Interviewer: What surface does the binder cover?

Designer: A mostly helical face of a nucleotidyltransferase from Candidatus Jorgensenbacteria, where arginines and other polar side chains surround exposed leucines. A 91-residue minibinder lies across it, using its second and third helices. All structures and effects of sequence changes here come from computational prediction, not measurement.

Interviewer: The target sequence is: MLCQAYLIRIKNHWRVLKEVMAVEPTPINKDSAIQRFELTYELAWKSTKAYLLREKDVIAPTPRDSFLEAFRARIIKDNPGWIKMGRDRNITSHTYDENIADKVYENIKGYIVLFEELKNAIEK

The starting binder is: MEQYKGLSAQELFQQFLKQAEKVKKKEVSLFEGEEMLYQIFAVNGIDLEKVAGLLNDLMFAASKGEPLDQEKLEALKKILEEQVEENAKKQ

Modelled complex:
Amino acid sequence: MLCQAYLIRIKNHWRVLKEVMAVEPTPINKDSAIQRFELTYELAWKSTKAYLLREKDVIAPTPRDSFLEAFRARIIKDNPGWIKMGRDRNITSHTYDENIADKVYENIKGYIVLFEELKNAIEK
Amino acid sequence: MEQYKGLSAQELFQQFLKQAEKVKKKEVSLFEGEEMLYQIFAVNGIDLEKVAGLLNDLMFAASKGEPLDQEKLEALKKILEEQVEENAKKQ
């Protein structure tokens, strides 16, 4: 139930994020993509946390722990992007700078692939 | 949890409006408001796949303080009406 609802939420936000990344990268569109990334990131680690507890009886209290334990359980592959996306999420919440926003925006395409990997793994 | 079972379509729509307002006022985060709505809709047998796109778009707009799209609001209301009626026929 809870994990199924998270999967539905991730799938829809992930799809919208892909759509936003496909349009002209105006300042408004970049801001929307970053906000969608932030939400998708929250869903990703919280759904992983719920999955680990339910399916593996593992407690993962932080985003870092969630992805680390998911890797240990072979749910995701070792990819530095999991740590990098956490850093990008933190920097966008503390300060807004167009140069920083542009760099985070450029990274999102790679993160979309990682979100897809996680979504597919939890679906099973 | 259980206190939300058996809601009418109108009551479900009012729960959506309540969470959207809370998110707009920053009383809850976007994530928390969405989670509450998905739980309420699920315990009432609403097919989450049919509403997810509308809920995500409307709640995202609420979080930005933007006016909610009237066409999407009517679409959500219609789906909730159809789902509640369909569930009642299944008993």

Every change is to the binder. Each candidate is built on and compared with the template, meaning the best design so far. How does E35R/E49K fare?

Designer: It comes out far behind in the prediction. In the template, binder E35 hydrogen-bonds to target Y6, while binder E49 rests against target I8 and forms a salt bridge with target K11. The candidate has no reliable binding arrangement, plausibly because both charges turn positive beside a basic surface.

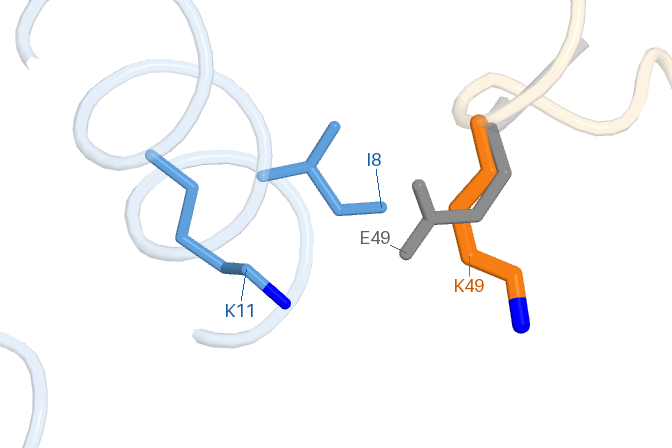
E49K beside target I8 and K11, with the old side chain gray, the new one orange and target residues blue. In every panel, a dashed line is a polar contact in that particular model; the description keeps to bonds found in a majority of the models.

Interviewer: What about E35Y/N56E?

Designer: It is a much poorer predicted binder. A bulky ring replaces the glutamate bonded to target Y6, and a longer, charged residue replaces the asparagine against target H13. The binder's placement becomes uncertain, and I cannot separate the two effects.

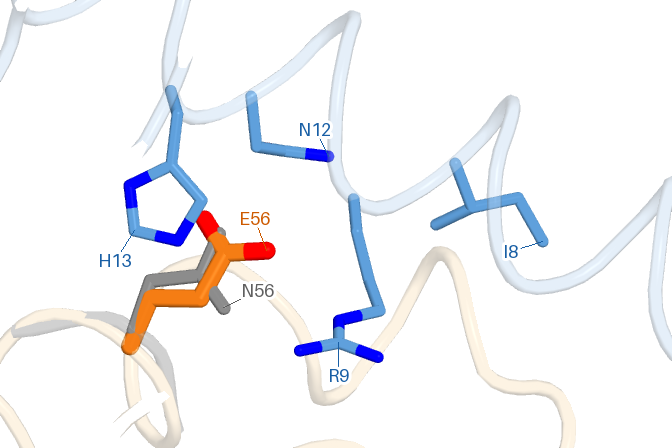
N56E laid onto the template's pose, near target I8, R9, N12 and H13.

Interviewer: And E34D/E49L?

Designer: That is expected to reduce affinity sharply. Binder E34 forms a salt bridge with target R9 and a hydrogen bond with target H13. Aspartate may be too short for that, and leucine at 49 cannot pair with target K11, though there is no dependable structure to check.

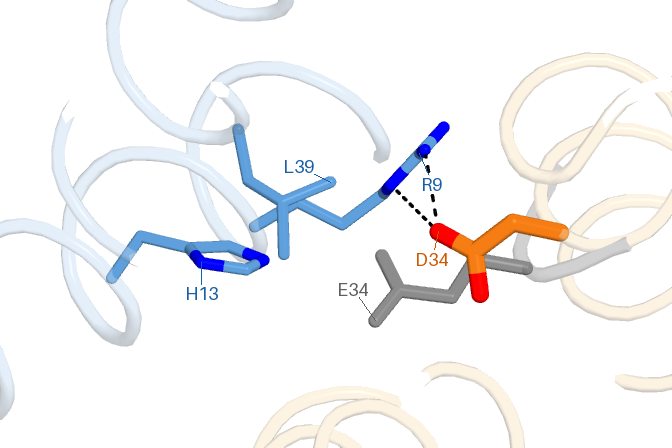
E34D with target R9, H13 and L39.

Interviewer: What does L30F/E35K do?

Designer: It falls far behind in the prediction, with no clear docking position. Binder L30 sits against target L39, where phenylalanine might crowd, and lysine at 35 would bring positive charge near target R9.

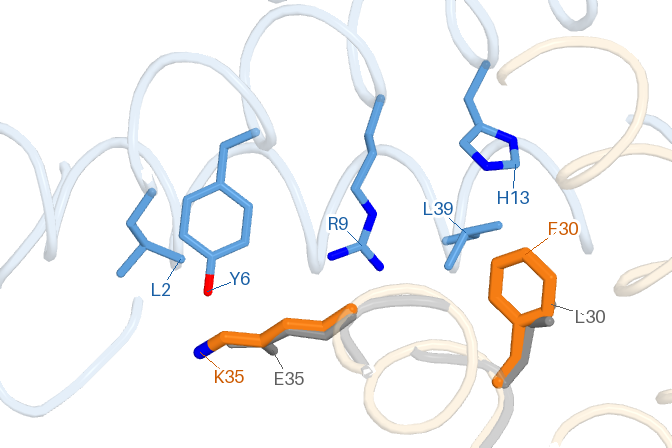
L30F/E35K laid onto the template's pose, with target L2, Y6, R9, H13 and L39.

Interviewer: How about F31Y/E34L?

Designer: Predicted binding is much poorer. Binder F31 nestles among target Y6, R9, L39, L43 and K46, and its backbone hydrogen-bonds to that arginine. Tyrosine adds a hydroxyl there, while leucine at 34 cannot make glutamate's polar bonds. No trustworthy complex emerges to show which matters.

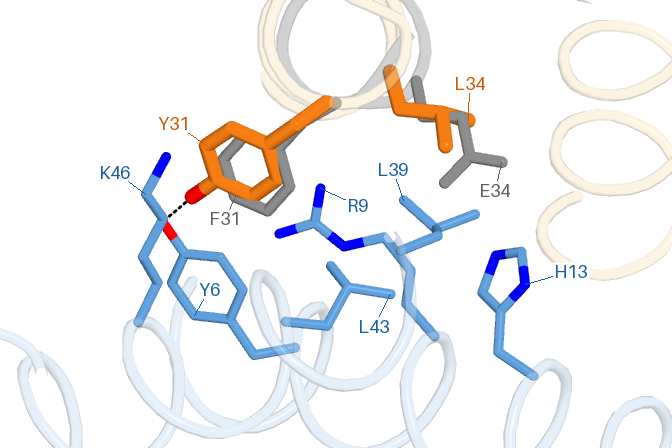
F31Y/E34L among target Y6, R9, H13, L39, L43 and K46.

Interviewer: What happens with E35D/N56R?

Designer: A large drop in affinity is expected. The acid facing target Y6 shortens, and a long, positive side chain appears by target H13. Repulsion from nearby target arginines is possible, but the geometry is unresolved.

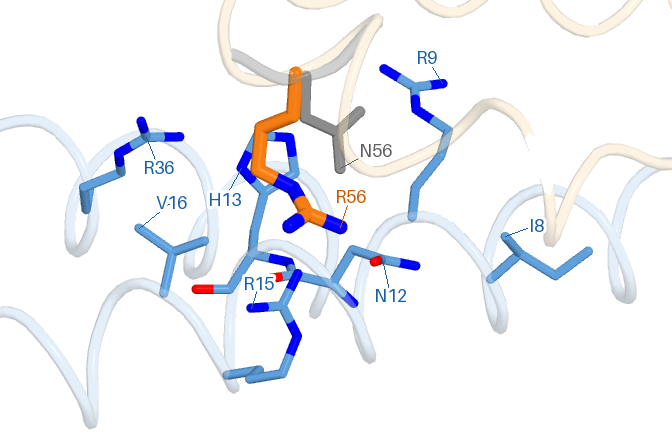
N56R laid onto the template's pose, near target residues including N12, H13, R15 and R36.

Interviewer: And F31W/E34L?

Designer: It is a far poorer predicted binder and cannot be placed reliably. Tryptophan adds bulk near target L39 and L43, and leucine again removes the carboxylate that engages target R9 and H13. That makes E34L a suspect, although it never appears alone.

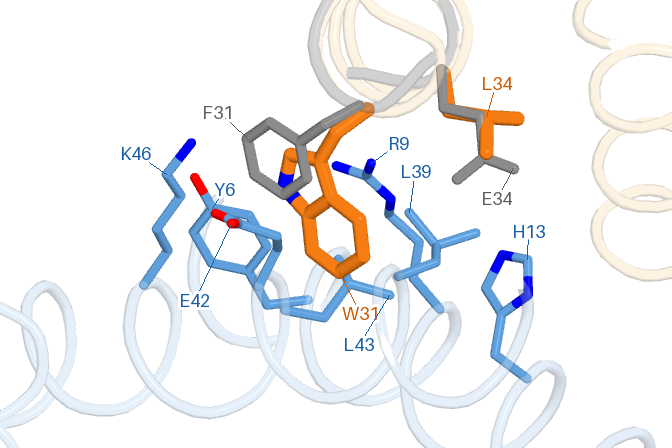
F31W/E34L laid onto the template's pose, with target residues including R9, H13, L39 and L43.

Interviewer: How does E32D/K64R fare?

Designer: It comes out ahead in the prediction and becomes the template. Binder K64 only grazes target Q35. Arginine hydrogen-bonds to that glutamine, lies against it and target S32, and forms a salt bridge with target D31. Its broad guanidinium group probably suits this polar patch. Binder E35 also gains a salt bridge to target R9. Binder position 32 has no consistent contact before or after, but may still contribute.

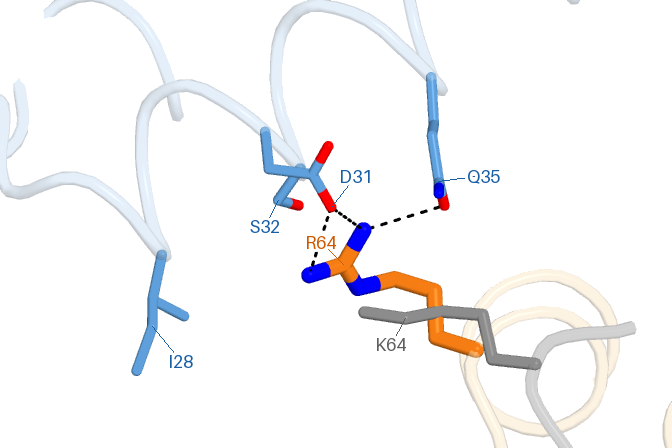
K64R with target I28, D31, S32 and Q35.

Interviewer: What about Y38Q/E49K?

Designer: It is expected to reduce affinity greatly. The binder gives up the ring lying against target R9, and lysine replaces the acid paired with target K11. Lost packing or charge repulsion could explain why it finds no convincing position.

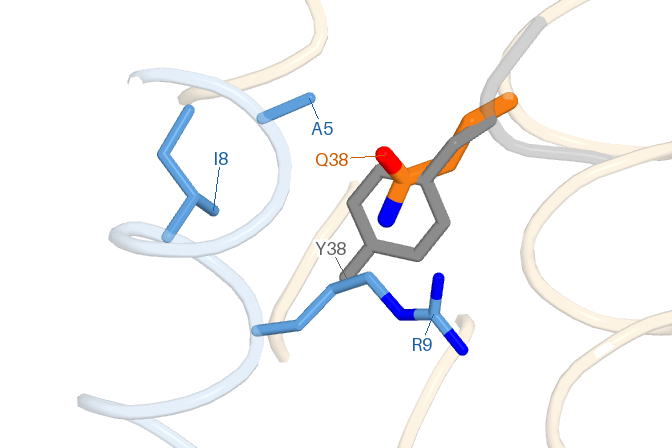
Y38Q with target A5, I8 and R9.

Interviewer: And E35K alone?

Designer: It is a poorer predicted binder. Glutamate hydrogen-bonds to target Y6 and pairs with target R9, whereas lysine merely brushes both. Because this change is isolated, it is good evidence that the site prefers glutamate to a positive side chain.

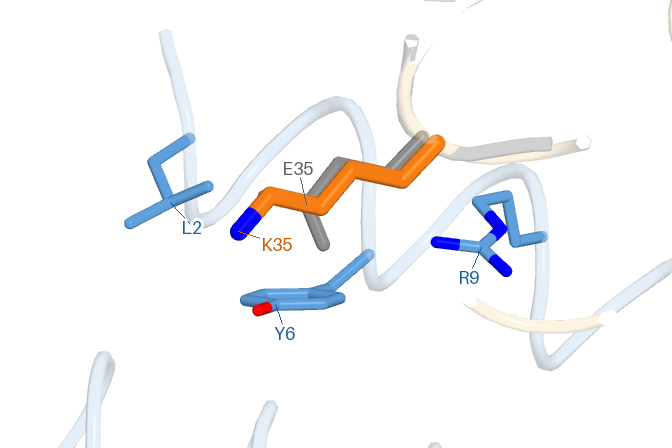
E35K with target L2, Y6 and R9.

Interviewer: What does Y38F/E49A do?

Designer: It comes out behind in the prediction. Phenylalanine still leans on target R9, but alanine loses the salt bridge to target K11 and scarcely reaches target I8. That points toward E49A without ruling out a role for the tyrosine hydroxyl.

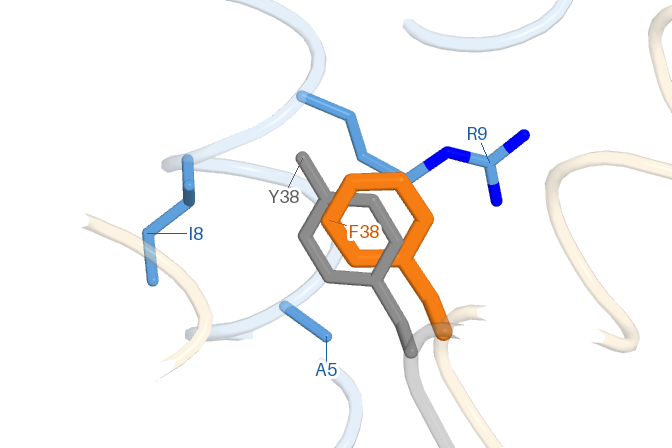
Y38F with target A5, I8 and R9.

Interviewer: How about E34R/R64L?

Designer: Predicted binding is far poorer, with no settled arrangement. Arginine at 34 would face target R9 with a like charge, and leucine at 64 cannot make the polar bonds to target D31 and Q35. Both patches probably suffer.

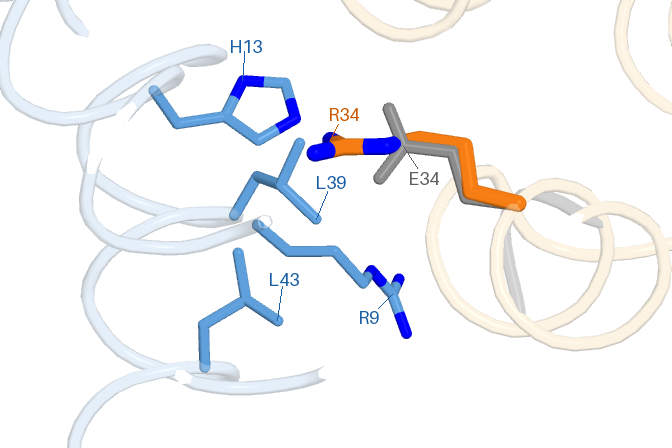
E34R laid onto the template's pose, near target R9, H13, L39 and L43.

Interviewer: And F31H/R64Y?

Designer: The pair is expected to reduce affinity. Histidine keeps the backbone bond to target R9 and contact with target L39, E42, L43 and K46, but no longer packs against target Y6 and R9. Tyrosine trades the salt bridge with target D31 for a hydrogen bond, and touches target Q35 without bonding to it. Either loss could matter.

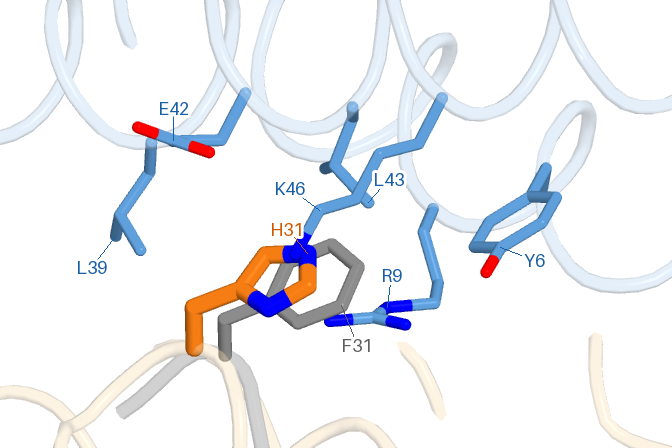
F31H among target Y6, R9, L39, E42, L43 and K46.

Interviewer: What happens with F31V?

Designer: It is a much better predicted binder and becomes the template. Valine retains the backbone bond to target R9 and contact with target L39, E42 and L43, while giving up packing against target Y6, R9 and K46. Binder S29 now hydrogen-bonds to target E42, and binder D32 pairs with target K46, though it also nears the like charge of target E42. Binder N56 loses its packing against target H13. I infer that a compact, nonpolar side chain lets its neighbors settle better than a ring does.

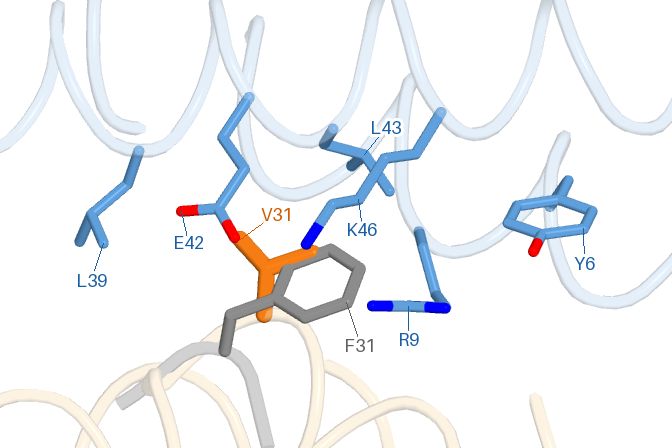
F31V among target Y6, R9, L39, E42, L43 and K46.

Interviewer: How does Y38A/A42G fare?

Designer: It lands far behind in the prediction, its placement uncertain. Binder Y38 covers target A5, I8 and R9, and binder A42 touches target M1. Trimming both removes packing surface, and glycine may also loosen the helix.

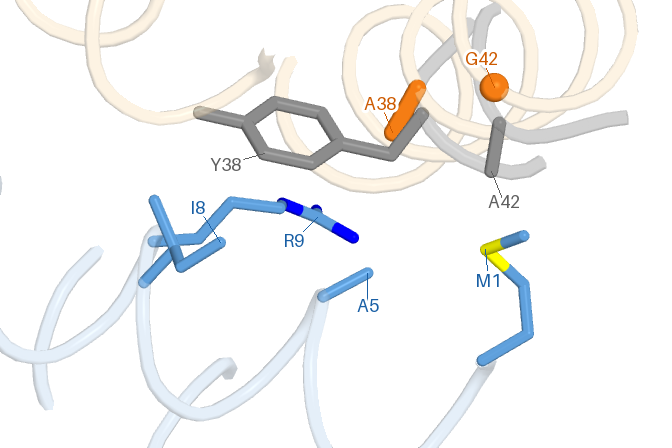
Y38A/A42G with target M1, A5, I8 and R9.

Interviewer: What about L30A/D57A?

Designer: It is expected to enhance affinity, and both changes enter the template. Alanine at 30 still meets target L39, and position 57 only skims target R36 either way. Binder N56 and R64 gain packing against target H13 and Q35 respectively, while binder L48 leaves target I8. Alanine favors helices, which may help, but the contacts offer no clear explanation.

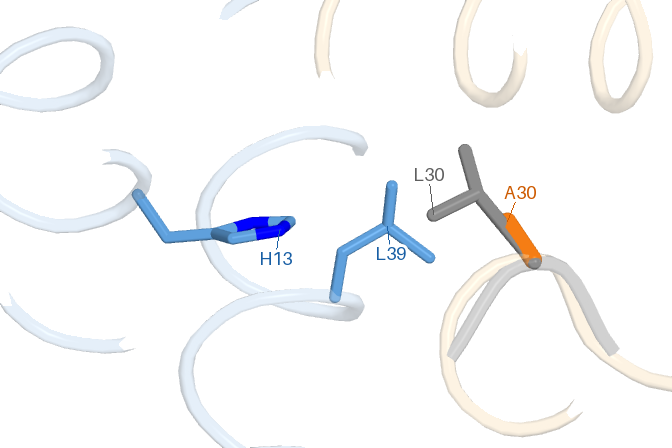
L30A with target H13 and L39.

Interviewer: And E34D/E35R?

Designer: That is a much poorer predicted binder, without a dependable structure for the complex. Both template glutamates form salt bridges with target R9, so shortening one and reversing the other's charge probably undoes that grip.

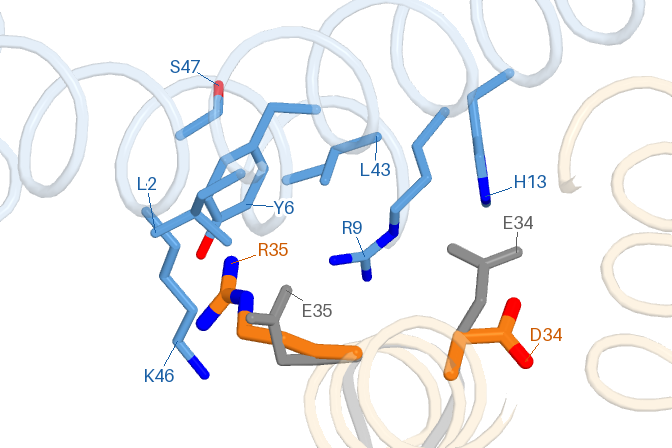
E34D/E35R laid onto the template's pose, with target residues including Y6, R9 and H13.

Interviewer: What does N56E/F60L do?

Designer: It comes out far behind in the prediction. Binder N56 hydrogen-bonds to target N12 and R36. Glutamate keeps the former bond and makes a salt bridge with the arginine, but loses packing on target N12. Leucine keeps phenylalanine's contacts with target R36 and L39 but misses target Q35. Binder A30 also leaves target L39, while binder L48 regains target I8. The new salt bridge apparently cannot offset the lost fit.

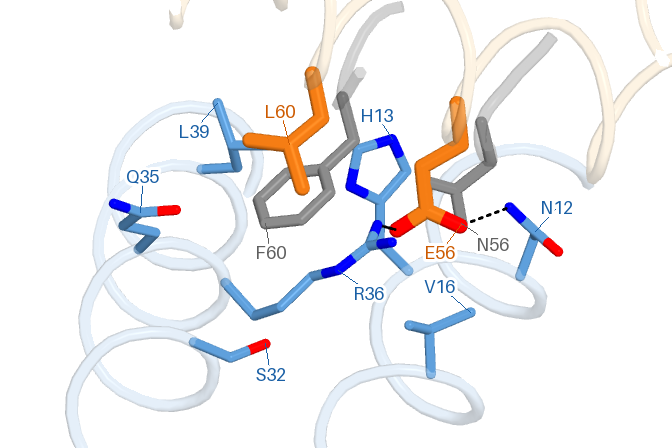
N56E/F60L with target residues including N12, H13, Q35, R36 and L39.

Interviewer: How about Q3E/N56D?

Designer: It is expected to reduce affinity. Aspartate holds on to target N12 and pairs with target R36 but loses target H13, and binder E34 loses packing against target R9 and H13. Binder position 3, in a loop, has no lasting target contact either way, so N56D is the likelier cause, though it is not isolated.

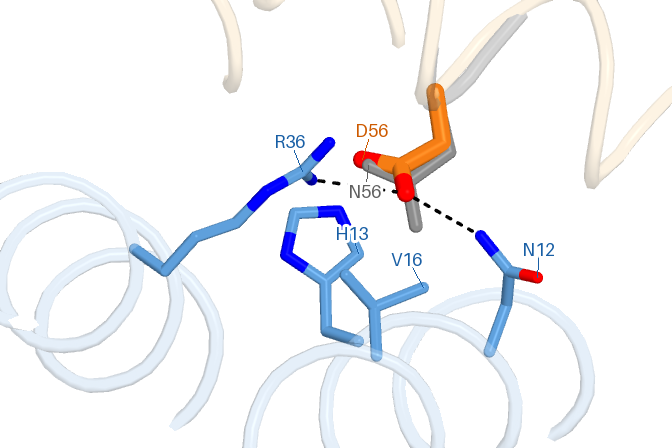
N56D with target N12, H13, V16 and R36.

Interviewer: Which candidate ranks highest overall?

Designer: The one carrying L30A/F31V/E32D/D57A/K64R. It is a far better predicted binder than the start, with a confidently modelled interface.

Its sequence is: MEQYKGLSAQELFQQFLKQAEKVKKKEVSAVDGEEMLYQIFAVNGIDLEKVAGLLNALMFAASRGEPLDQEKLEALKKILEEQVEENAKKQ

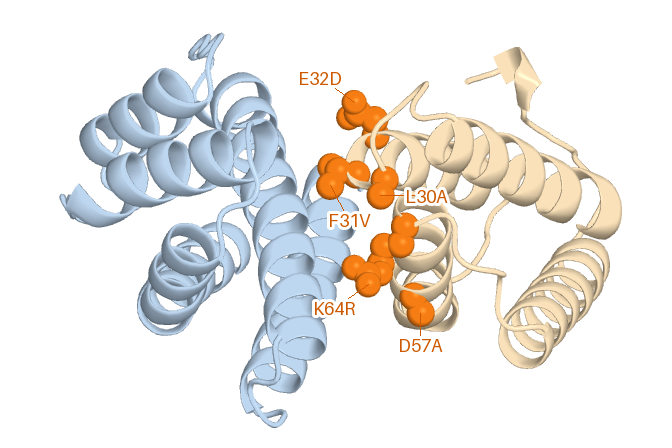
The whole final complex, with the target pale blue, the binder pale orange and side chains that differ from the start as orange spheres.

Interviewer: So what does this target want from a binder?

Designer: On the binder's second helix, the predictions favor surrounding target R9 with glutamates at 34 and 35, which also bond to target H13 and Y6, a tyrosine at 38, and the backbone of 31. They favor compact valine at 31 against target L39 and L43, the clearest single gain. Beside it, alanine suffices at 30, and binder S29 and D32 reach target E42 and K46.

On the third helix, they favor keeping glutamate at 49 by target I8, neutral asparagine at 56 among target N12, H13 and R36, and phenylalanine at 60 across target Q35, R36 and L39, with arginine at 64 for target D31 and Q35.

They disfavor positive charge at binder positions 34, 35 and 49, shorter acids at 34 and 35, rings at 31, either charge at 56, and loss of the rings at 38 and 60. Most of those preferences come from paired changes, so they are less certain than the lessons of F31V and E35K.